Researcher: What surface does this minibinder cover on its target, a bacterial four helix bundle protein?

Target sequence: MNVKTFKDLIVWQKAHKLTLEIYKATKIFPKEEKFGIVSQIRRSSSAIPTNIVEGFKRRTTRDYLHFINIADASLEETKYLLLLAHDLGYLKDKEYKELLCDYEEISRMIGVLEKSLKHRL

Starting binder: MNDEEVEKLIEEIRKNPEKARELLKEFAKEVKKKAKKKKNKEILELTEKLQKAIEEAGKDEEALDIILINLRILWDLLK

Folding the sequences together gives this model.
Amino acid sequence: MNVKTFKDLIVWQKAHKLTLEIYKATKIFPKEEKFGIVSQIRRSSSAIPTNIVEGFKRRTTRDYLHFINIADASLEETKYLLLLAHDLGYLKDKEYKELLCDYEEISRMIGVLEKSLKHRL
Amino acid sequence: MNDEEVEKLIEEIRKNPEKARELLKEFAKEVKKKAKKKKNKEILELTEKLQKAIEEAGKDEEALDIILINLRILWDLLK
Repeated sequence: MNVKTFKDLIVWQKAHKLTLEIYKATKIFPKEEKFGIVSQIRRSSSAIPTNIVEGFKRRTTRDYLHFINIADASLEETKYLLLLAHDLGYLKDKEYKELLCDYEEISRMIGVLEKSLKHRL
Repeated sequence: MNDEEVEKLIEEIRKNPEKARELLKEFAKEVKKKAKKKKNKEILELTEKLQKAIEEAGKDEEALDIILINLRILWDLLK
């Protein structure tokens, strides 16, 4: 295995996989939501792995932390939009709970990384 | 091993690239031991994959840096 890109980061792999799950889950949302919650949750979910990528190549801890903070905020937005989709009836209980559980795992990974980076400042 | 000793090990890895592969093998063993103690099968499996990645990386410093990042995250999740 040639380990040398952001694709080899475990936190990125999980965030990317969940972004794909969001695209899949939102395909069956009502068409009137195409530019509403579908657009919003696809944007917020993809921002998580995007910002992990942006932070990965930064030279300073402060720059790295900046992008990880953005990923964390995007994750919280995604969790809210999952709750909203569930309360609107677009996600069944099992699917909502599974997605939420997986995002909470990534949230813990990001939180630990943020804490570790803050200690280096 | 405690968190302070892990931080010293991580710092030693960063300061000594010629020893990084050997020190990463040591760190991965500690992560694996903690994962077993906490009965965390997912992290245990991920750590075993990282152990294989250390062997395959050889002296590739970029690969070893990525492996260090992953091991650091896994260690901190096991609290």

Modeller: It covers the target's N-terminal stretch, including Val3 and Ile10, along with Phe56 and a helical face bearing Met109 and Val112, bordered by basic residues. Binder helix 4 supplies most of the contact. Every structure and outcome here reflects a computed view of the interface, not a measurement.

Researcher: With the starting binder as the reference, what does p.Glu42Tyr do?

Modeller: The prediction is essentially unchanged. This helix 3 position trades a salt bridge with target Lys14 for packing against it, and sheds a negative charge near target Glu105. The effects may cancel.

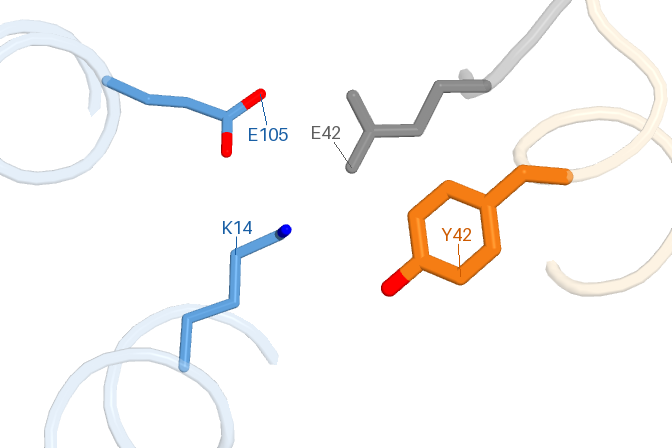
Binder p.Glu42Tyr, with the old side chain gray, the new one orange, and target Lys14 and Glu105 blue. Each close-up shows one of several predicted models, with close polar atoms joined by dashes; only those that persist from model to model count as bonds in the text.

Researcher: And p.Ile66His + p.Arg72Ile, in helix 4?

Modeller: Neither a gain nor a loss is predicted. His66 hydrogen bonds to the target's Val3 backbone and touches its Leu9 and Phe56, but gives up isoleucine's broader packing. Ile72 removes a positive charge near target Arg120, along with a hydrogen bond to target Ser116.

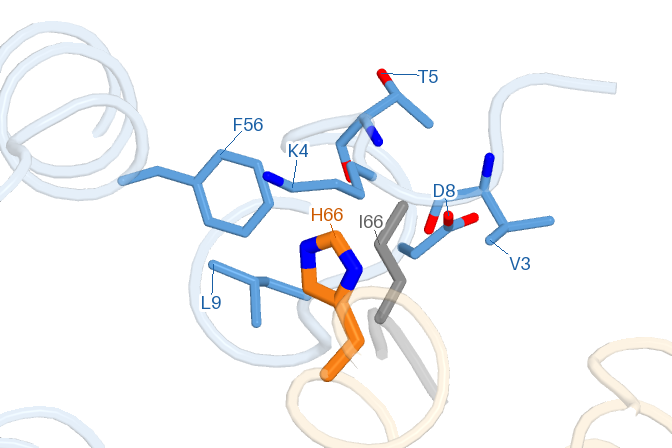
Binder p.Ile66His among target Val3, Leu9 and Phe56.

Researcher: What about p.Asp60Tyr + p.Asn70Ile?

Modeller: A large predicted loss, with no reliable placement of the binder. Loop residue Asp60 has no stable contact, whereas Asn70 in helix 4 hydrogen bonds to the backbone of target Asp8 and Ile10. Isoleucine's side chain cannot, a plausible cause, though the substitutions are not separated.

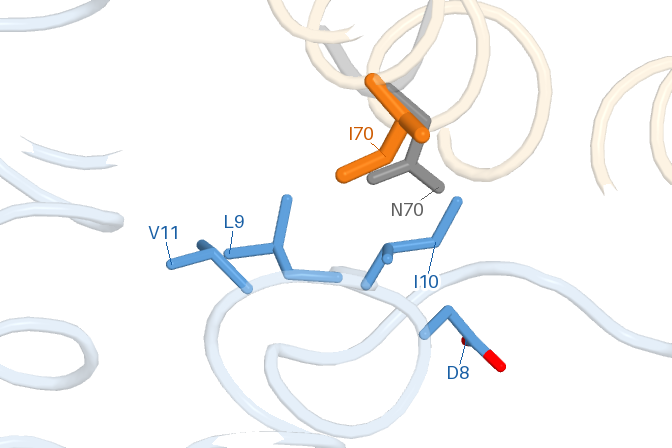
Binder p.Asn70Ile, superimposed on the reference pose, near target Asp8 and Ile10.

Researcher: How does p.Leu74Phe fare?

Modeller: It comes out about level. Either hydrophobic side chain rests against target Ile10 from helix 4, and the reference stays.

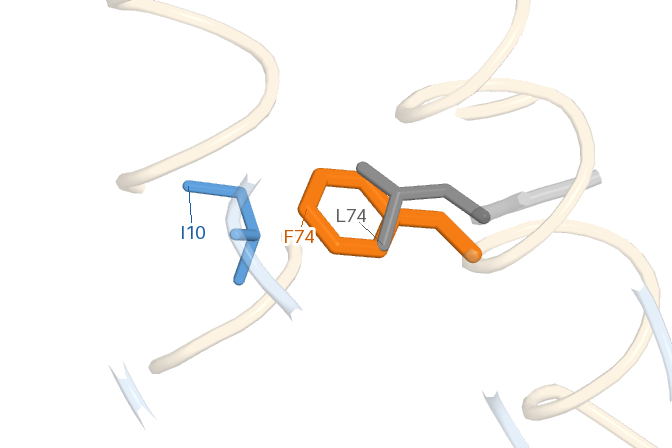
Binder p.Leu74Phe beside target Ile10.

Researcher: And p.Arg14Gln, in helix 1?

Modeller: The prediction hardly moves. Glutamine removes a positive charge near target Arg120 but only grazes that residue and target Ser116, so relieving repulsion seems insufficient.

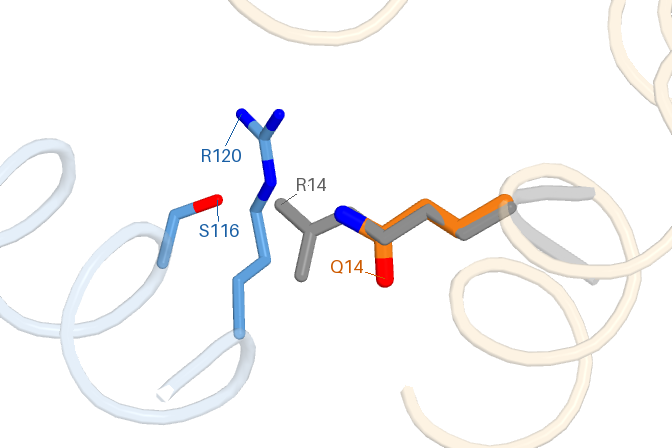
Binder p.Arg14Gln near target Ser116 and Arg120, with the old binder superimposed on the new pose.

Researcher: What does p.Asp76Glu do?

Modeller: It gives a predicted gain and becomes the reference. This helix 4 position still lies against target Val112, while binder Leu77 now reaches target Glu105. Binder Arg14 and Glu42 no longer sit close to like charges, so the longer side chain may let the binder settle differently.

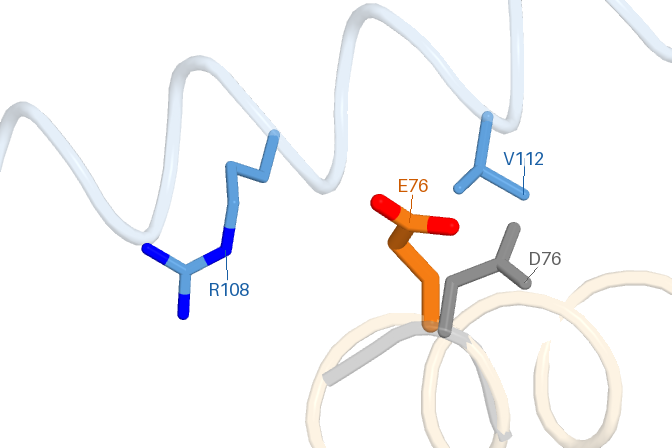
Binder p.Asp76Glu near target Arg108 and Val112, with the old binder superimposed on the new pose.

Researcher: What about p.Asn70Leu + p.Arg72Leu?

Modeller: The predicted loss is large. Leu70 touches target Leu9 but forfeits the backbone hydrogen bonds, Leu72 only skims target Val112 and Ser116, and binder Ile66 leaves target Asp8 and Phe56. Suspicion again falls on replacing Asn70, without isolating it.

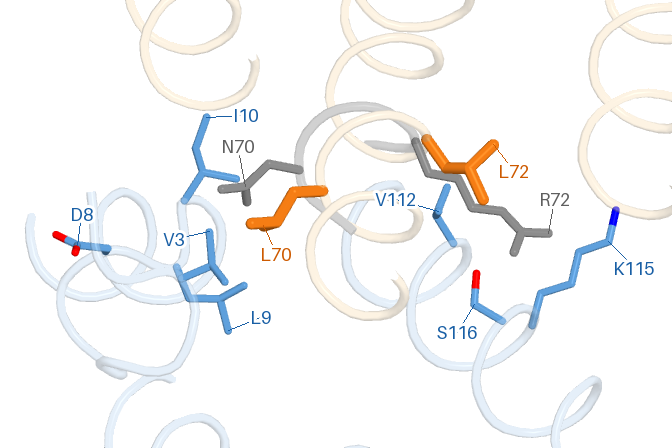
Binder p.Asn70Leu + p.Arg72Leu near target Asp8, Leu9, Ile10, Val112 and Ser116.

Researcher: And p.Glu62Tyr?

Modeller: That is a predicted loss. The helix 4 glutamate hardly meets the target, while tyrosine leans on target Phe56. However, binder Glu56 loses its hydrogen bond to the target's Met1 backbone, which may outweigh the added packing.

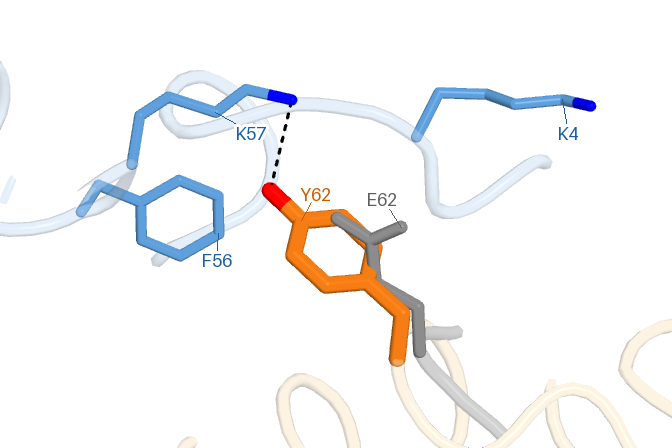
Binder p.Glu62Tyr near target Lys4, Phe56 and Lys57.

Researcher: How does p.Leu74Phe fare with Glu76 present?

Modeller: This time a loss is predicted. Both side chains still meet target Ile10, so the contacts do not explain it.

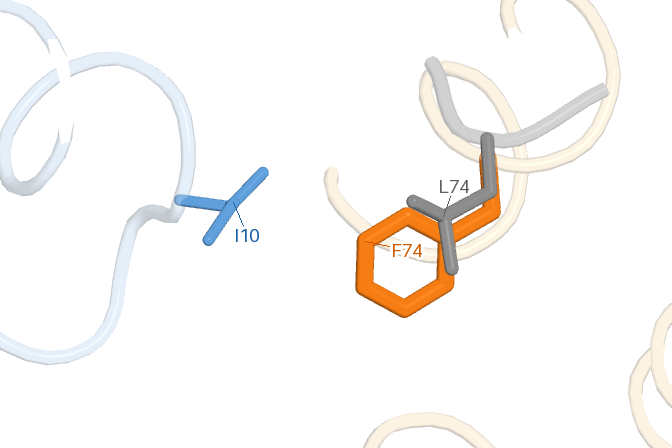
Binder p.Leu74Phe next to target Ile10.

Researcher: What does p.Arg14Tyr do?

Modeller: A predicted gain makes this design the reference. Arginine only brushes target His119, whereas tyrosine rests against it. A broad aromatic face probably provides packing that neither arginine nor glutamine offers here.

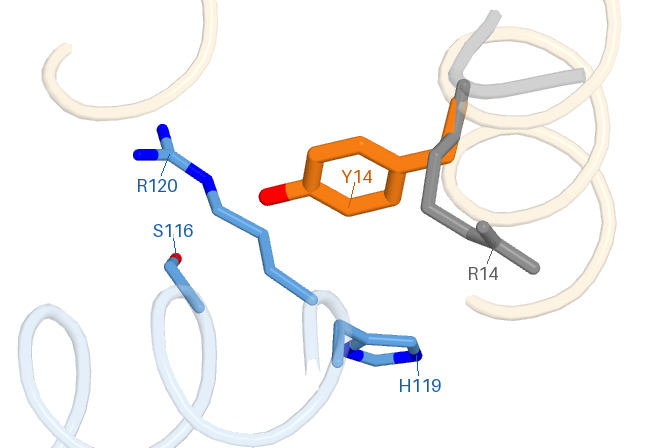
Binder p.Arg14Tyr near target Ser116, His119 and Arg120.

Researcher: And p.Glu7Asn + p.Ala63Met?

Modeller: Together they bring a predicted loss. Helix 1 gives up Glu7's salt bridge to target Lys115, and helix 4 gives up Ala63's contact with target Val3. Binder Glu56's hydrogen bond also disappears. Either substitution could be responsible.

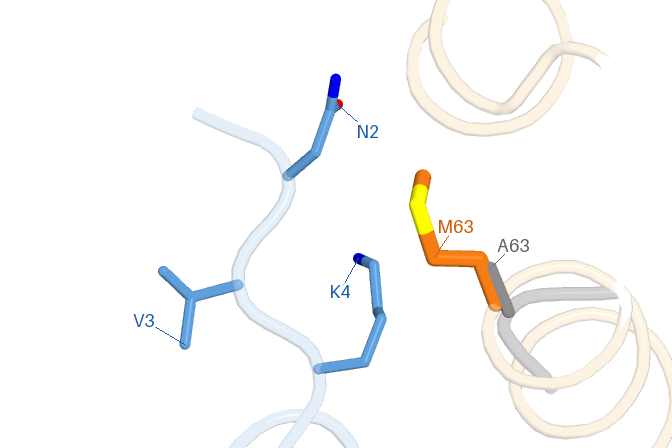
Binder p.Ala63Met near target Asn2, Val3 and Lys4.

Researcher: What about p.Leu46Lys + p.Arg72Ala?

Modeller: The pair yields a predicted gain, and both enter the reference. Lys46 in helix 3 grazes target Ile10, where leucine has no stable contact by now. Ala72 surrenders the hydrogen bond to target Ser116 but removes a positive charge near target Lys115. Binder Tyr14 now reaches target Ser116, and binder Glu7 hydrogen bonds to target His119, although binder Glu42 loses its salt bridge. Alanine may make room for helix 1, but the credit belongs to the pair.

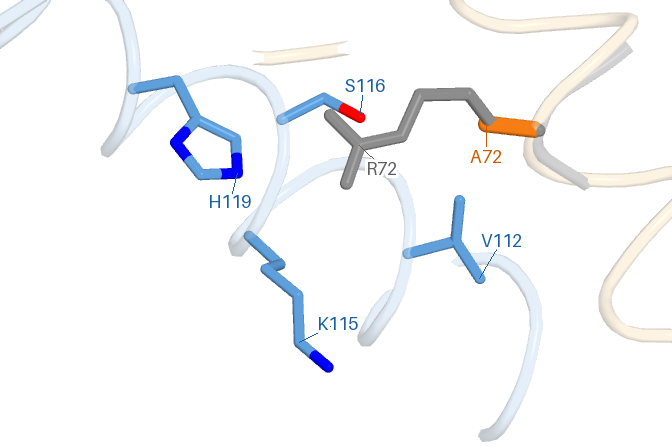
Binder p.Arg72Ala near target Val112, Lys115, Ser116 and His119.

Researcher: How does p.Glu7Met fare?

Modeller: It produces a predicted loss. Methionine only brushes target His119, losing the hydrogen bond there and the salt bridge to target Lys115. This basic edge appears to suit a carboxylate.

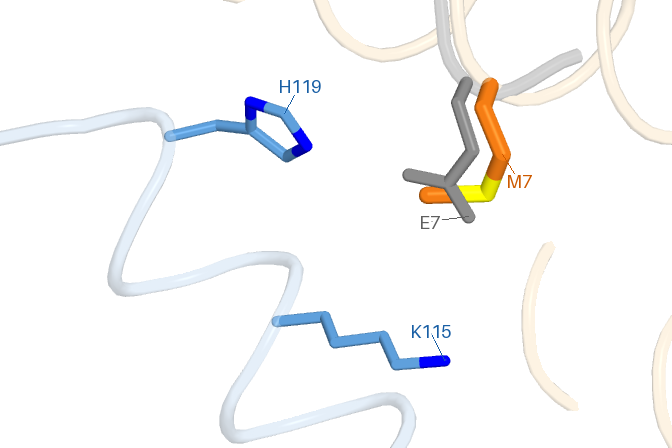
Binder p.Glu7Met beside target Lys115 and His119.

Researcher: And p.Ala53Ser?

Modeller: No real change is predicted. Both small side chains sit on helix 3, only just reaching target Met1 and Val3.

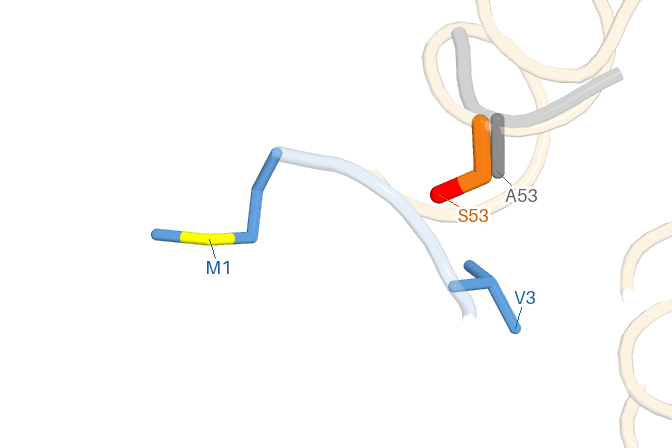
Binder p.Ala53Ser near target Met1 and Val3.

Researcher: What does p.Ala63Met + p.Ala72His do?

Modeller: The result is a predicted loss. Met63 touches target Val3 and Lys4, while His72 meets target Val112 and hydrogen bonds to target Ser116. Yet binder Tyr14 leaves that serine, and binder Glu56 and Glu76 lose hydrogen bonds. The added bulk may displace other contacts.

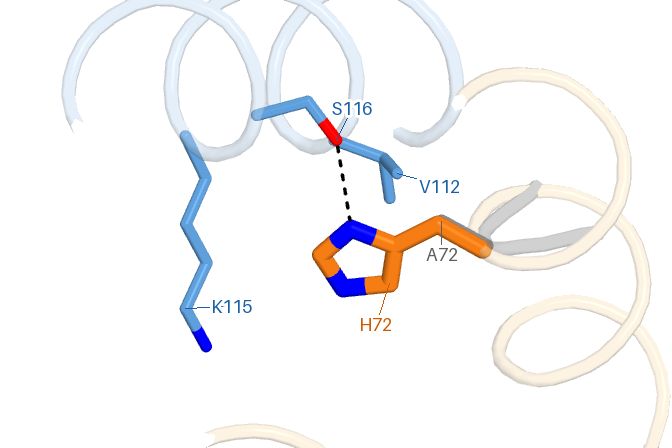
Binder p.Ala72His near target Val112, Lys115 and Ser116.

Researcher: What about p.Ile67Tyr + p.Ala72Ile?

Modeller: A large loss is predicted. Ile72 settles against target Val112, but Tyr67 in helix 4 lacks even isoleucine's faint contact with target Val3. Binder Glu56 and Ala63 also release target Met1 and Val3, suggesting a disturbed fit at the target's N-terminus.

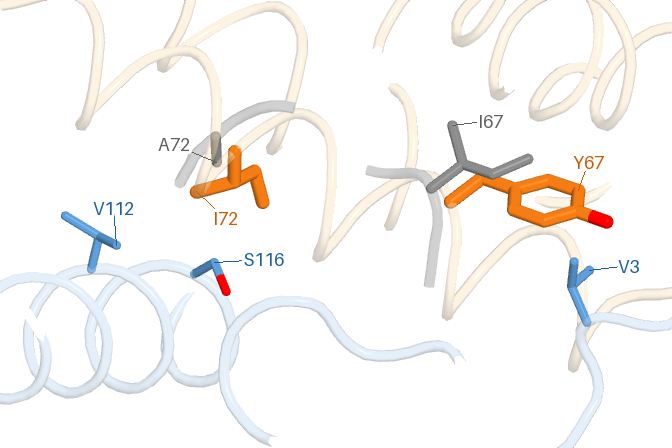
Binder p.Ile67Tyr + p.Ala72Ile near target Val3, Val112 and Ser116.

Researcher: And p.Ala63Lys?

Modeller: The prediction is about even, so the reference stays. Binder positions 63 and 66 lose contact with target Val3, and binder Glu56 loses its hydrogen bond. The contacts do not explain this tolerance, which cautions against blaming earlier losses on that bond alone.

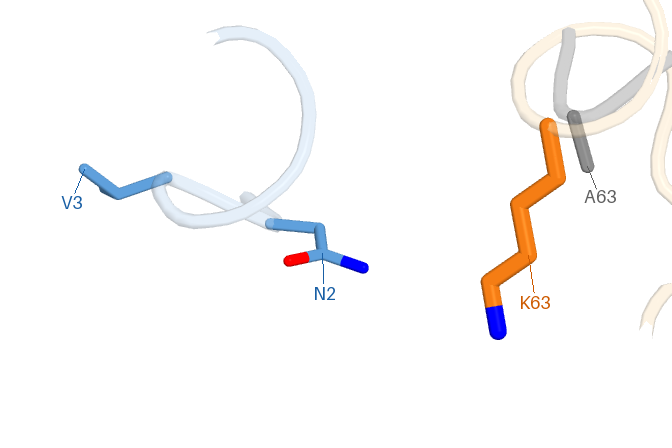
Binder p.Ala63Lys near target Asn2 and Val3.

Researcher: Which design is best overall?

Modeller: The one carrying p.Arg14Tyr + p.Leu46Lys + p.Arg72Ala + p.Asp76Glu, a large predicted gain over the start, with a confidently modelled interface.

Final binder: MNDEEVEKLIEEIYKNPEKARELLKEFAKEVKKKAKKKKNKEILEKTEKLQKAIEEAGKDEEALDIILINLAILWELLK

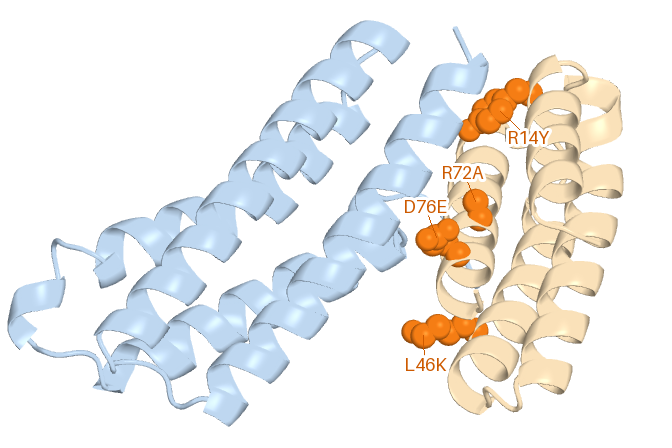
The final complex, with the target pale blue, the binder pale orange and the substituted side chains as orange spheres.

Researcher: What does this target want from a binder?

Modeller: The predictions favor an aliphatic face on helix 4: binder Ile66 against target Val3 and Phe56, Ile69 against target Leu9 and Leu113, Leu74 against target Ile10, and Ile73 and Leu77 against target Met109. Within it, they favor Asn70, whose amide bonds to the target backbone.

Around that face, they favor an aromatic Tyr14 against target His119, and acids opposite basic residues: binder Glu7, Asp65 and Glu76 pair with target Lys115, Arg120 and Arg108, respectively. A small residue at binder position 72 is favored alongside Lys46.

They argue against removing the binder's charge at 7 or adding rings at 62 and 74. Hydrophobic replacements for Asn70 and extra bulk at 67 and 72 also look unfavorable, though that evidence comes only from paired substitutions.